# A minibinder against indole-3-glycerol phosphate synthase

On indole-3-glycerol phosphate synthase from *Pyrobaculum neutrophilum*, the binder covers the N-terminal helix and neighboring loops, a surface of aliphatic, aromatic and proline side chains mixed with charged ones. The 64-residue minibinder meets it mainly with a strand, a loop and a helix.

Target sequence: MDFLVAVKKTVELRLSTEPSPPQRTAPLVDFTKAVGDFGIIAEYKRASPRGVVRLDLPPWAYFAELHSYASAFSVLTEPFWFLGDYRFIPIAKAFKPVLMKDFVIDRRQIEAAYGYGADAVLIIYRLVEREKAMELAEYAQRLGLTPLVEVDNAQDAREVATWGGRVVIGINARDLRTLETNLTRAFDIAKSLRGDVDYIIESGISRPEEVEKACLLYARGVLVGTSLMKNPALAKELKAAAERCLARR

Starting binder: MRIVDVYFELEGKEYVITFELDDKGKIVMASLLAEDGNQFLDLDLEKMVDKIMEVFNKVVEENK

A model of the two together, with the target as the first chain:
């Protein structure tokens, strides 16, 4: 059984009992505008299918330490494989705009992203395929959320680029079948995009020169998870790299 | 609201699913933790999914 099949089954199980989300009280923010010309999206991720990343850093401490360097936060809400929780969203939202990271297969999960206070929601193209991904992205937009549509190959990236509207392409350096990361491949996908397409580079960023490379390719930002969870102090160096690139553009 | 922890062993490793239940016994949240934290990749995913579903359904039935 591959991981996407496993996680889809556990999402179906969650949906069978999940209560209605709370009524949104946080202001809705344009996520792409908040990230700006080039921003760092710092991810709170306690675990992944490869194991625990870090459990001794509470969400409020992570967000408080990083908010001066991050343009936005990414919050895992998948509880079985990532040890995520919807309730981390309002904690992050107290500091910065929020992307909800989960395995979205149903509109109810987009309603949860809205209710808990997110401004963007991940849609994994490969998880649900074209027609469902389009439907979910359109629904997110109707609620005022920014769909971040994650792709792992150039063909899917070019397909999503044709959709129009407030869509951001997430180029995932991680292969969701093998869980291996290939940042060079992610940059090659980025280079294949044309026109006024907003994209970010996900996974695999751990060093300032990689941040600068993404910025020189005119990405809207980078999403950094494991490296920042393990060493939050890295955020200052990554921010400095982003600023150096922006000064050159 | 109450917390229910269900422990189980799979392939020589110990796991816990922690459930949060509302006053009516409905599951509000559930999360999985491996006791050692480091071995999801060596795991038979099908066996783990089956175990999660078994435990989940048992908690649902016991709290109807």

All structures and binding changes here are computed predictions, not laboratory observations. Each variant is compared with the baseline, the best design so far, and all mutations are in the binder.

## 1. Glu20Gln

How does the Glu20Gln variant bind compared with the baseline? It is predicted to bind about equally, so Glu20 stays. On the binder's second strand, a salt bridge with target Arg87 becomes a hydrogen bond, suggesting that a neutral polar partner suffices.

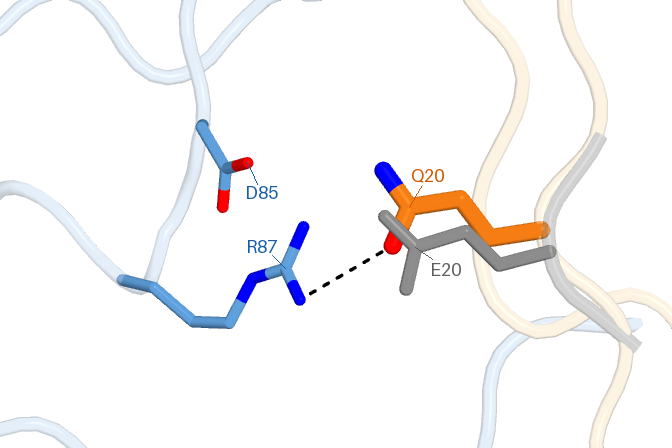
Glu20Gln, with the old side chain gray, the new one orange, and target Asp85 and Arg87 blue. Here and below, any dashes link polar atoms that lie close in one sampled model; the text goes by what most predictions agree on, which may be fewer bonds.

## 2. Asn38Tyr/Phe40Tyr

Can Asn38Tyr/Phe40Tyr be ordered without fear of losing binding? Predicted binding holds steady, though the pair is not kept. In the binder's loop, Asn38 only grazes the target, while Phe40 rests on target Pro49. Tyr38 packs against target Pro49 and Trp81, Tyr40 extends to target Phe3 and Leu179, and both add hydrogen bonds. These extra contacts bring no evident gain.

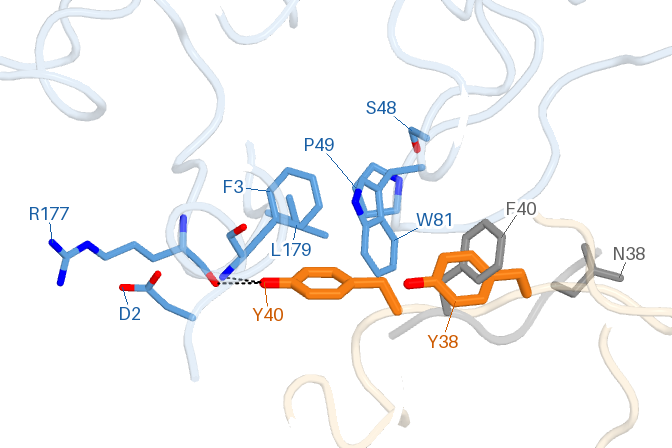
Asn38Tyr/Phe40Tyr among target Phe3, Pro49, Trp81, Arg177 and Leu179.

## 3. Phe40Leu

Is Phe40Leu tolerated without loss of affinity? Yes, computed affinity is about unchanged, and the baseline stands. Leucine keeps the loop's contact with target Pro49 and adds target Trp81, so an aromatic ring seems unnecessary here.

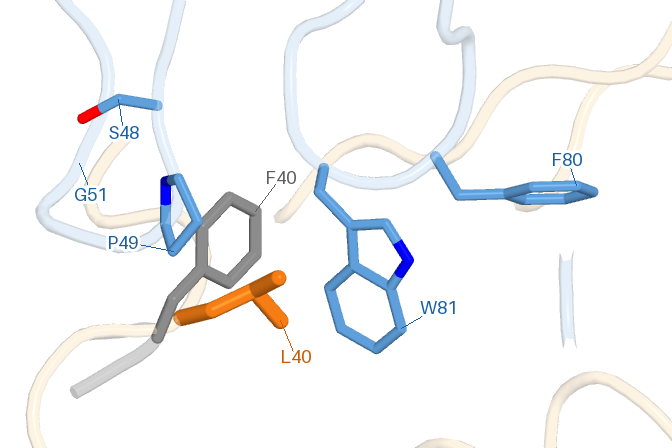
Phe40Leu beside target Pro49, Phe80 and Trp81.

## 4. Leu41Asp

Does the Leu41Asp variant bind more tightly or more loosely? Neither, by prediction, so Leu41 remains. This loop leucine lies against target Arg50 and Leu179, whereas aspartate forms a salt bridge with that arginine. The charge pair may compensate for the lost packing.

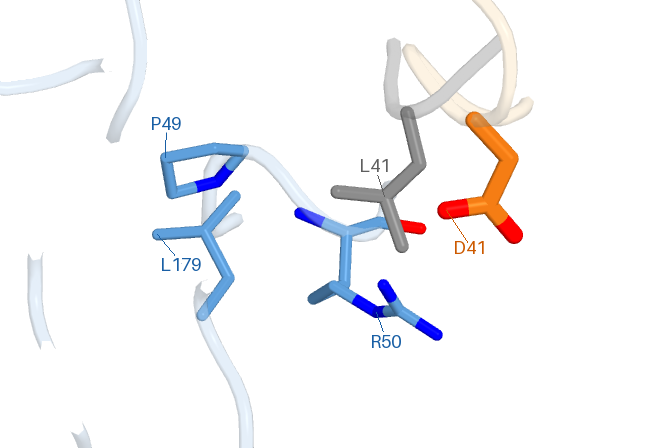
Leu41Asp with target Pro49, Arg50 and Leu179.

## 5. Leu41Val

Would Leu41Val compromise the binder's hold? Probably not: the modelled hold is similar, and the baseline stays. The shorter valine gives up leucine's packing and merely brushes target Pro49 and Arg50, which suggests that this packing contributes little.

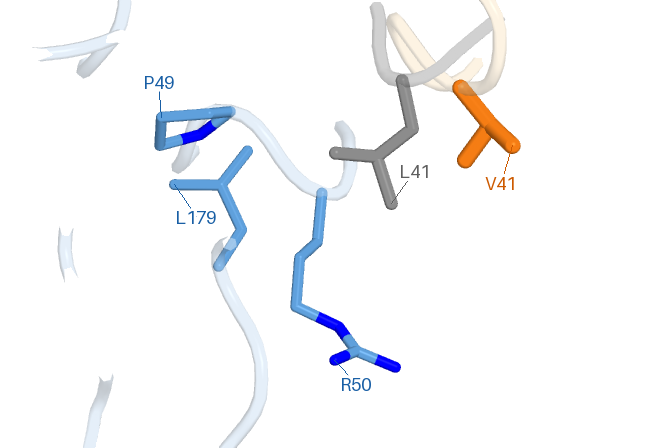
Leu41Val near target Pro49, Arg50 and Leu179.

## 6. Phe40Met

How does the Phe40Met variant compare with the baseline? Its predicted binding is much the same, so Phe40 stays. Flexible methionine retains target Pro49 and also reaches target Phe3 and Trp81. Several sizeable hydrophobic side chains apparently serve equally well.

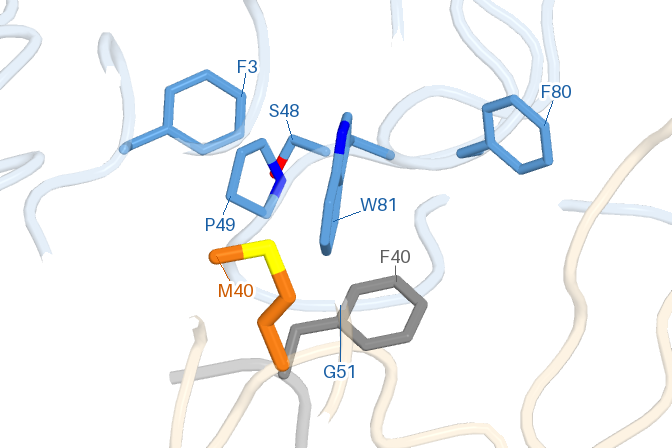
Phe40Met among target Phe3, Pro49 and Trp81.

## 7. Glu46Val

Can Glu46Val be introduced without sacrificing binding? Yes, binding is expected to stay level, and the mutation is set aside. Both side chains at this helix position touch target Met1, so that contact seems not to need a charge.

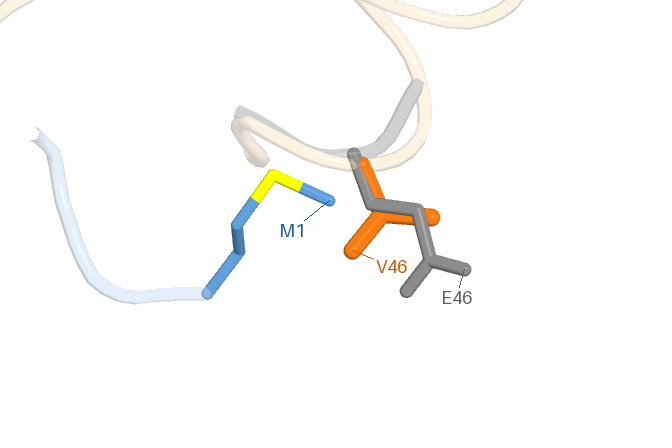
Glu46Val next to target Met1.

## 8. Asn38Ser/Met53Ile

Is Asn38Ser/Met53Ile tolerated? Yes, predicted affinity even improves, and this variant becomes the baseline. Like asparagine, Ser38 only skims the target loop around Arg50 and Gly51. On the binder's helix, Ile53 grazes target Leu13 as methionine does. These light contacts do not explain the gain, and neither mutation can be credited alone.

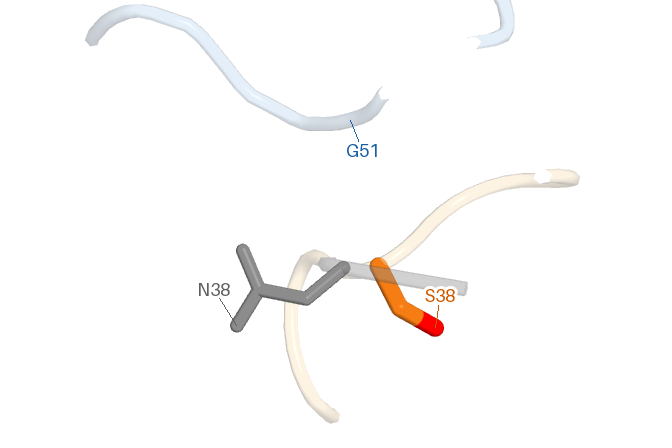
Asn38Ser beside target Gly51.

## 9. Gln39Leu

Does Gln39Leu tighten or loosen binding? It loosens predicted binding and is dropped. In the binder's loop, glutamine lies against target Gly51 and Val52. Leucine leans on target Arg50 instead, and the backbone hydrogen bond from binder Gly37 to target Val52 disappears, as does binder Phe40's contact with target Trp81. A branched hydrophobic side chain may disturb how the two loops meet.

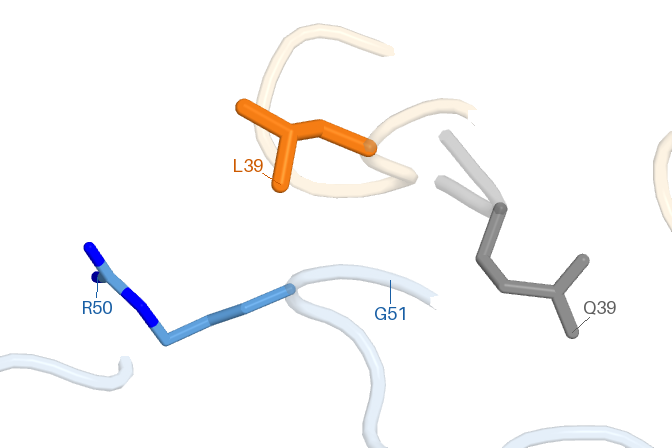
Gln39Leu near target Arg50 and Gly51, with the old binder laid onto the new pose.

## 10. Phe56His

Is Phe56His likely to weaken the hold on the target? No, the modelled hold tightens, and His56 is carried forward. On the binder's helix, phenylalanine contacts target Leu13 and Thr17, while histidine keeps only Leu13. Elsewhere, binder Leu32 gains a backbone hydrogen bond with target Phe80 and packing against target Trp81, and binder Glu20 moves away from the like-charged target Asp85. The benefit may therefore be indirect.

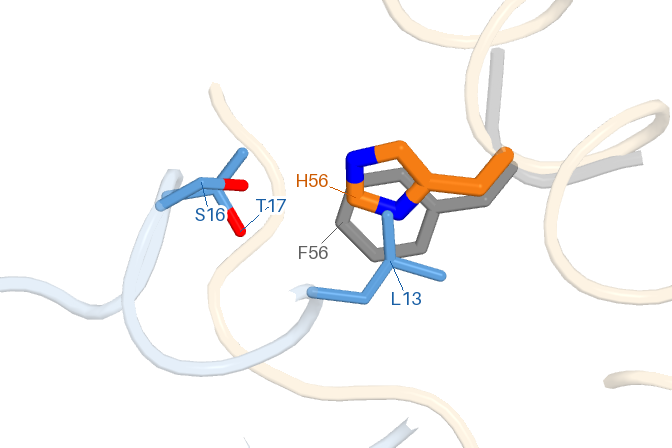
Phe56His facing target Leu13, Ser16 and Thr17.

## 11. Met29His

How does the Met29His variant bind relative to the baseline? It is predicted to bind slightly more tightly and becomes the new baseline. On the binder's third strand, both residues pack against target Pro79 and Asp85. Polar histidine may better suit the acidic neighbor, although binder Phe40 also gains a backbone hydrogen bond with target Pro49.

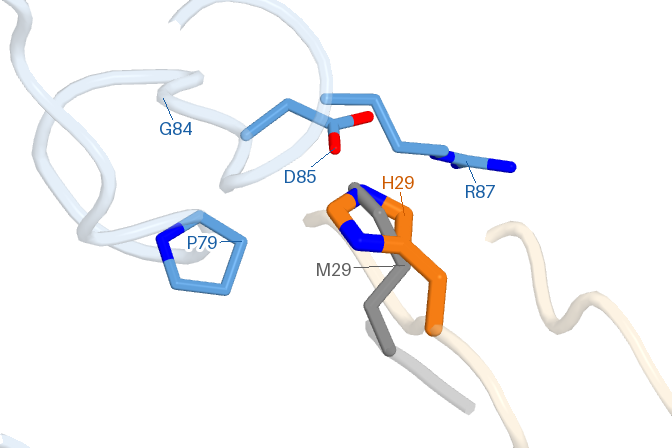
Met29His with target Pro79, Gly84, Asp85 and Arg87.

## 12. Gln39Gly

Can Gln39Gly be ordered without worry about binding? Binding is expected to improve, so Gly39 is kept. In this baseline, glutamine makes only glancing contact with target Pro49 and Gly51. Glycine's contact is also light, but binder Leu41 now packs against target Pro49. Given leucine's poorer result at position 39, removing the side chain may let the loops fit together more easily.

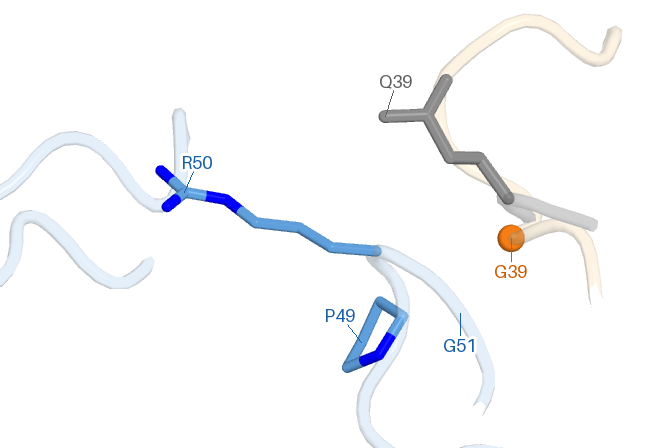
Gln39Gly alongside target Pro49, Arg50 and Gly51.

## 13. Gly37Leu

Does affinity survive Gly37Leu? Yes, computed affinity hardly moves, and Gly37 stays. Leucine preserves the loop's backbone hydrogen bond with target Val52 and adds packing against that residue, apparently to no advantage.

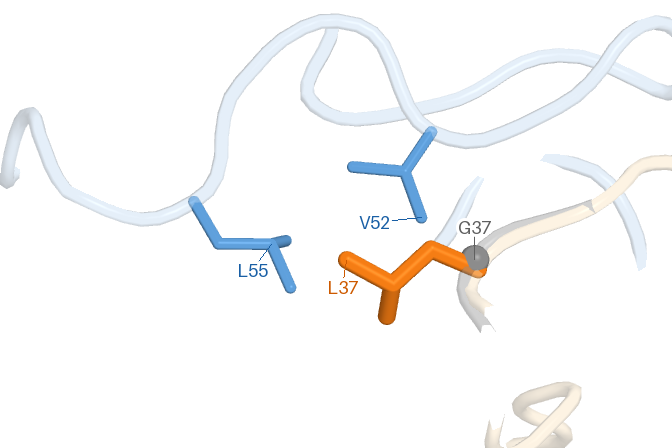
Gly37Leu near target Val52 and Leu55.

## 14. Tyr15Leu

Is the Tyr15Leu variant a tighter or a looser binder? Neither: it is predicted to bind about as well and is not adopted. Neither side chain at this second-strand position has a lasting contact with the target, and the shifts elsewhere seem to balance out.

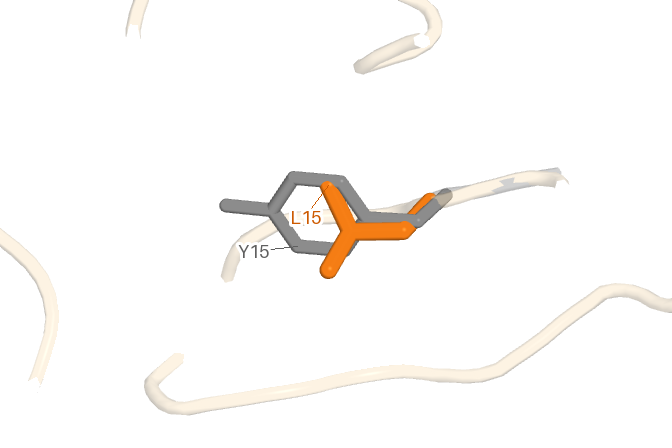
Tyr15Leu, with no target residue close enough to be drawn.

## 15. His56Phe

Would His56Phe compromise the hold? That is unlikely, as the modelled hold is about the same, and His56 remains. Both rings now pack against target Leu13 and Thr17. Phenylalanine loses histidine's hydrogen bond to Thr17 but reaches target Phe80. Since this reversal does not undo the earlier gain, histidine's advantage may depend on the surrounding sequence.

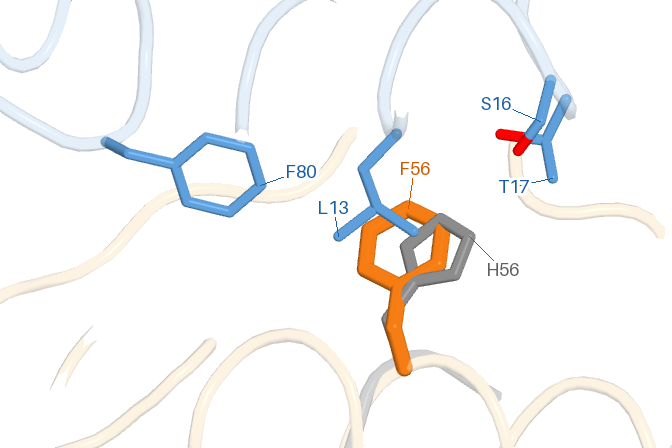
His56Phe with target Leu13, Ser16, Thr17 and Phe80.

## 16. Leu41Ser

How does the Leu41Ser variant measure up to the baseline? Predicted binding is comparable, so Leu41 stays. Serine trades packing against target Pro49 and Leu179 for a backbone hydrogen bond with that proline, again suggesting that this loop position needs no large hydrophobic side chain.

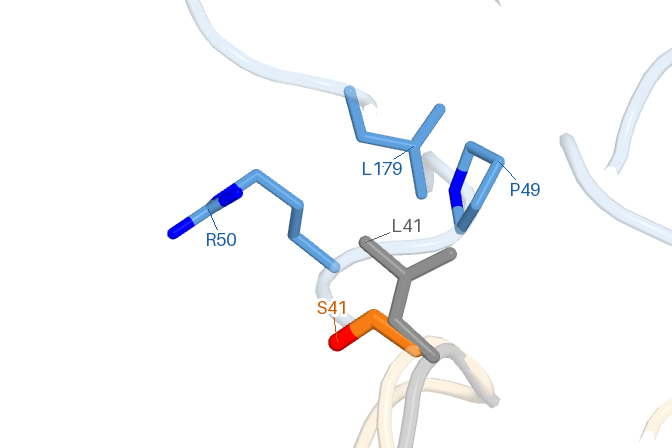
Leu41Ser beside target Pro49, Arg50 and Leu179.

## What the predictions favor

The best design is variant 12, which carries Met29His/Asn38Ser/Gln39Gly/Met53Ile/Phe56His. It is predicted to bind far better than the start, with a confidently modelled interface.

Final binder: MRIVDVYFELEGKEYVITFELDDKGKIVHASLLAEDGSGFLDLDLEKMVDKIIEVHNKVVEENK

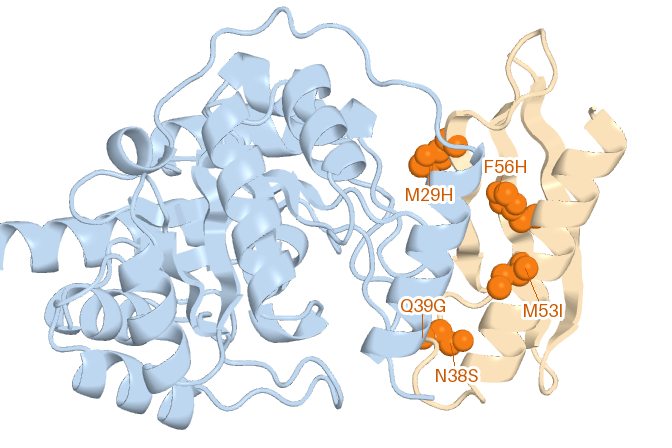
The final complex, with the target pale blue, the binder pale orange and side chains that differ from the start as orange spheres.

The modelled interface is largely hydrophobic. Binder Ala30, Ser31 and Leu32 cover target Pro79 and Phe80, while binder Leu45, Met48, Val49 and Ile52 together cover target Trp81 and the N-terminal helix. None of these positions is varied, so their importance is inferred from contacts alone.

Around this core, the predictions favor binder Ser38 and Ile53 as a pair and, slightly, His29 beside target Asp85. Binder position 56 suits a ring against target Leu13 and Thr17, with histidine matching or beating phenylalanine. Glutamate or glutamine at binder position 20 can partner target Arg87.

In the binder's loop, backbone fit appears to matter more than added contact. Position 40 accepts various bulky, mostly nonpolar side chains, position 41 tolerates small or acidic ones, and extra bulk at 37 brings nothing. The predictions favor glycine at 39, with backbone hydrogen bonds to target Pro49 and Val52 intact on either side, and they mark leucine at 39 as the choice to avoid.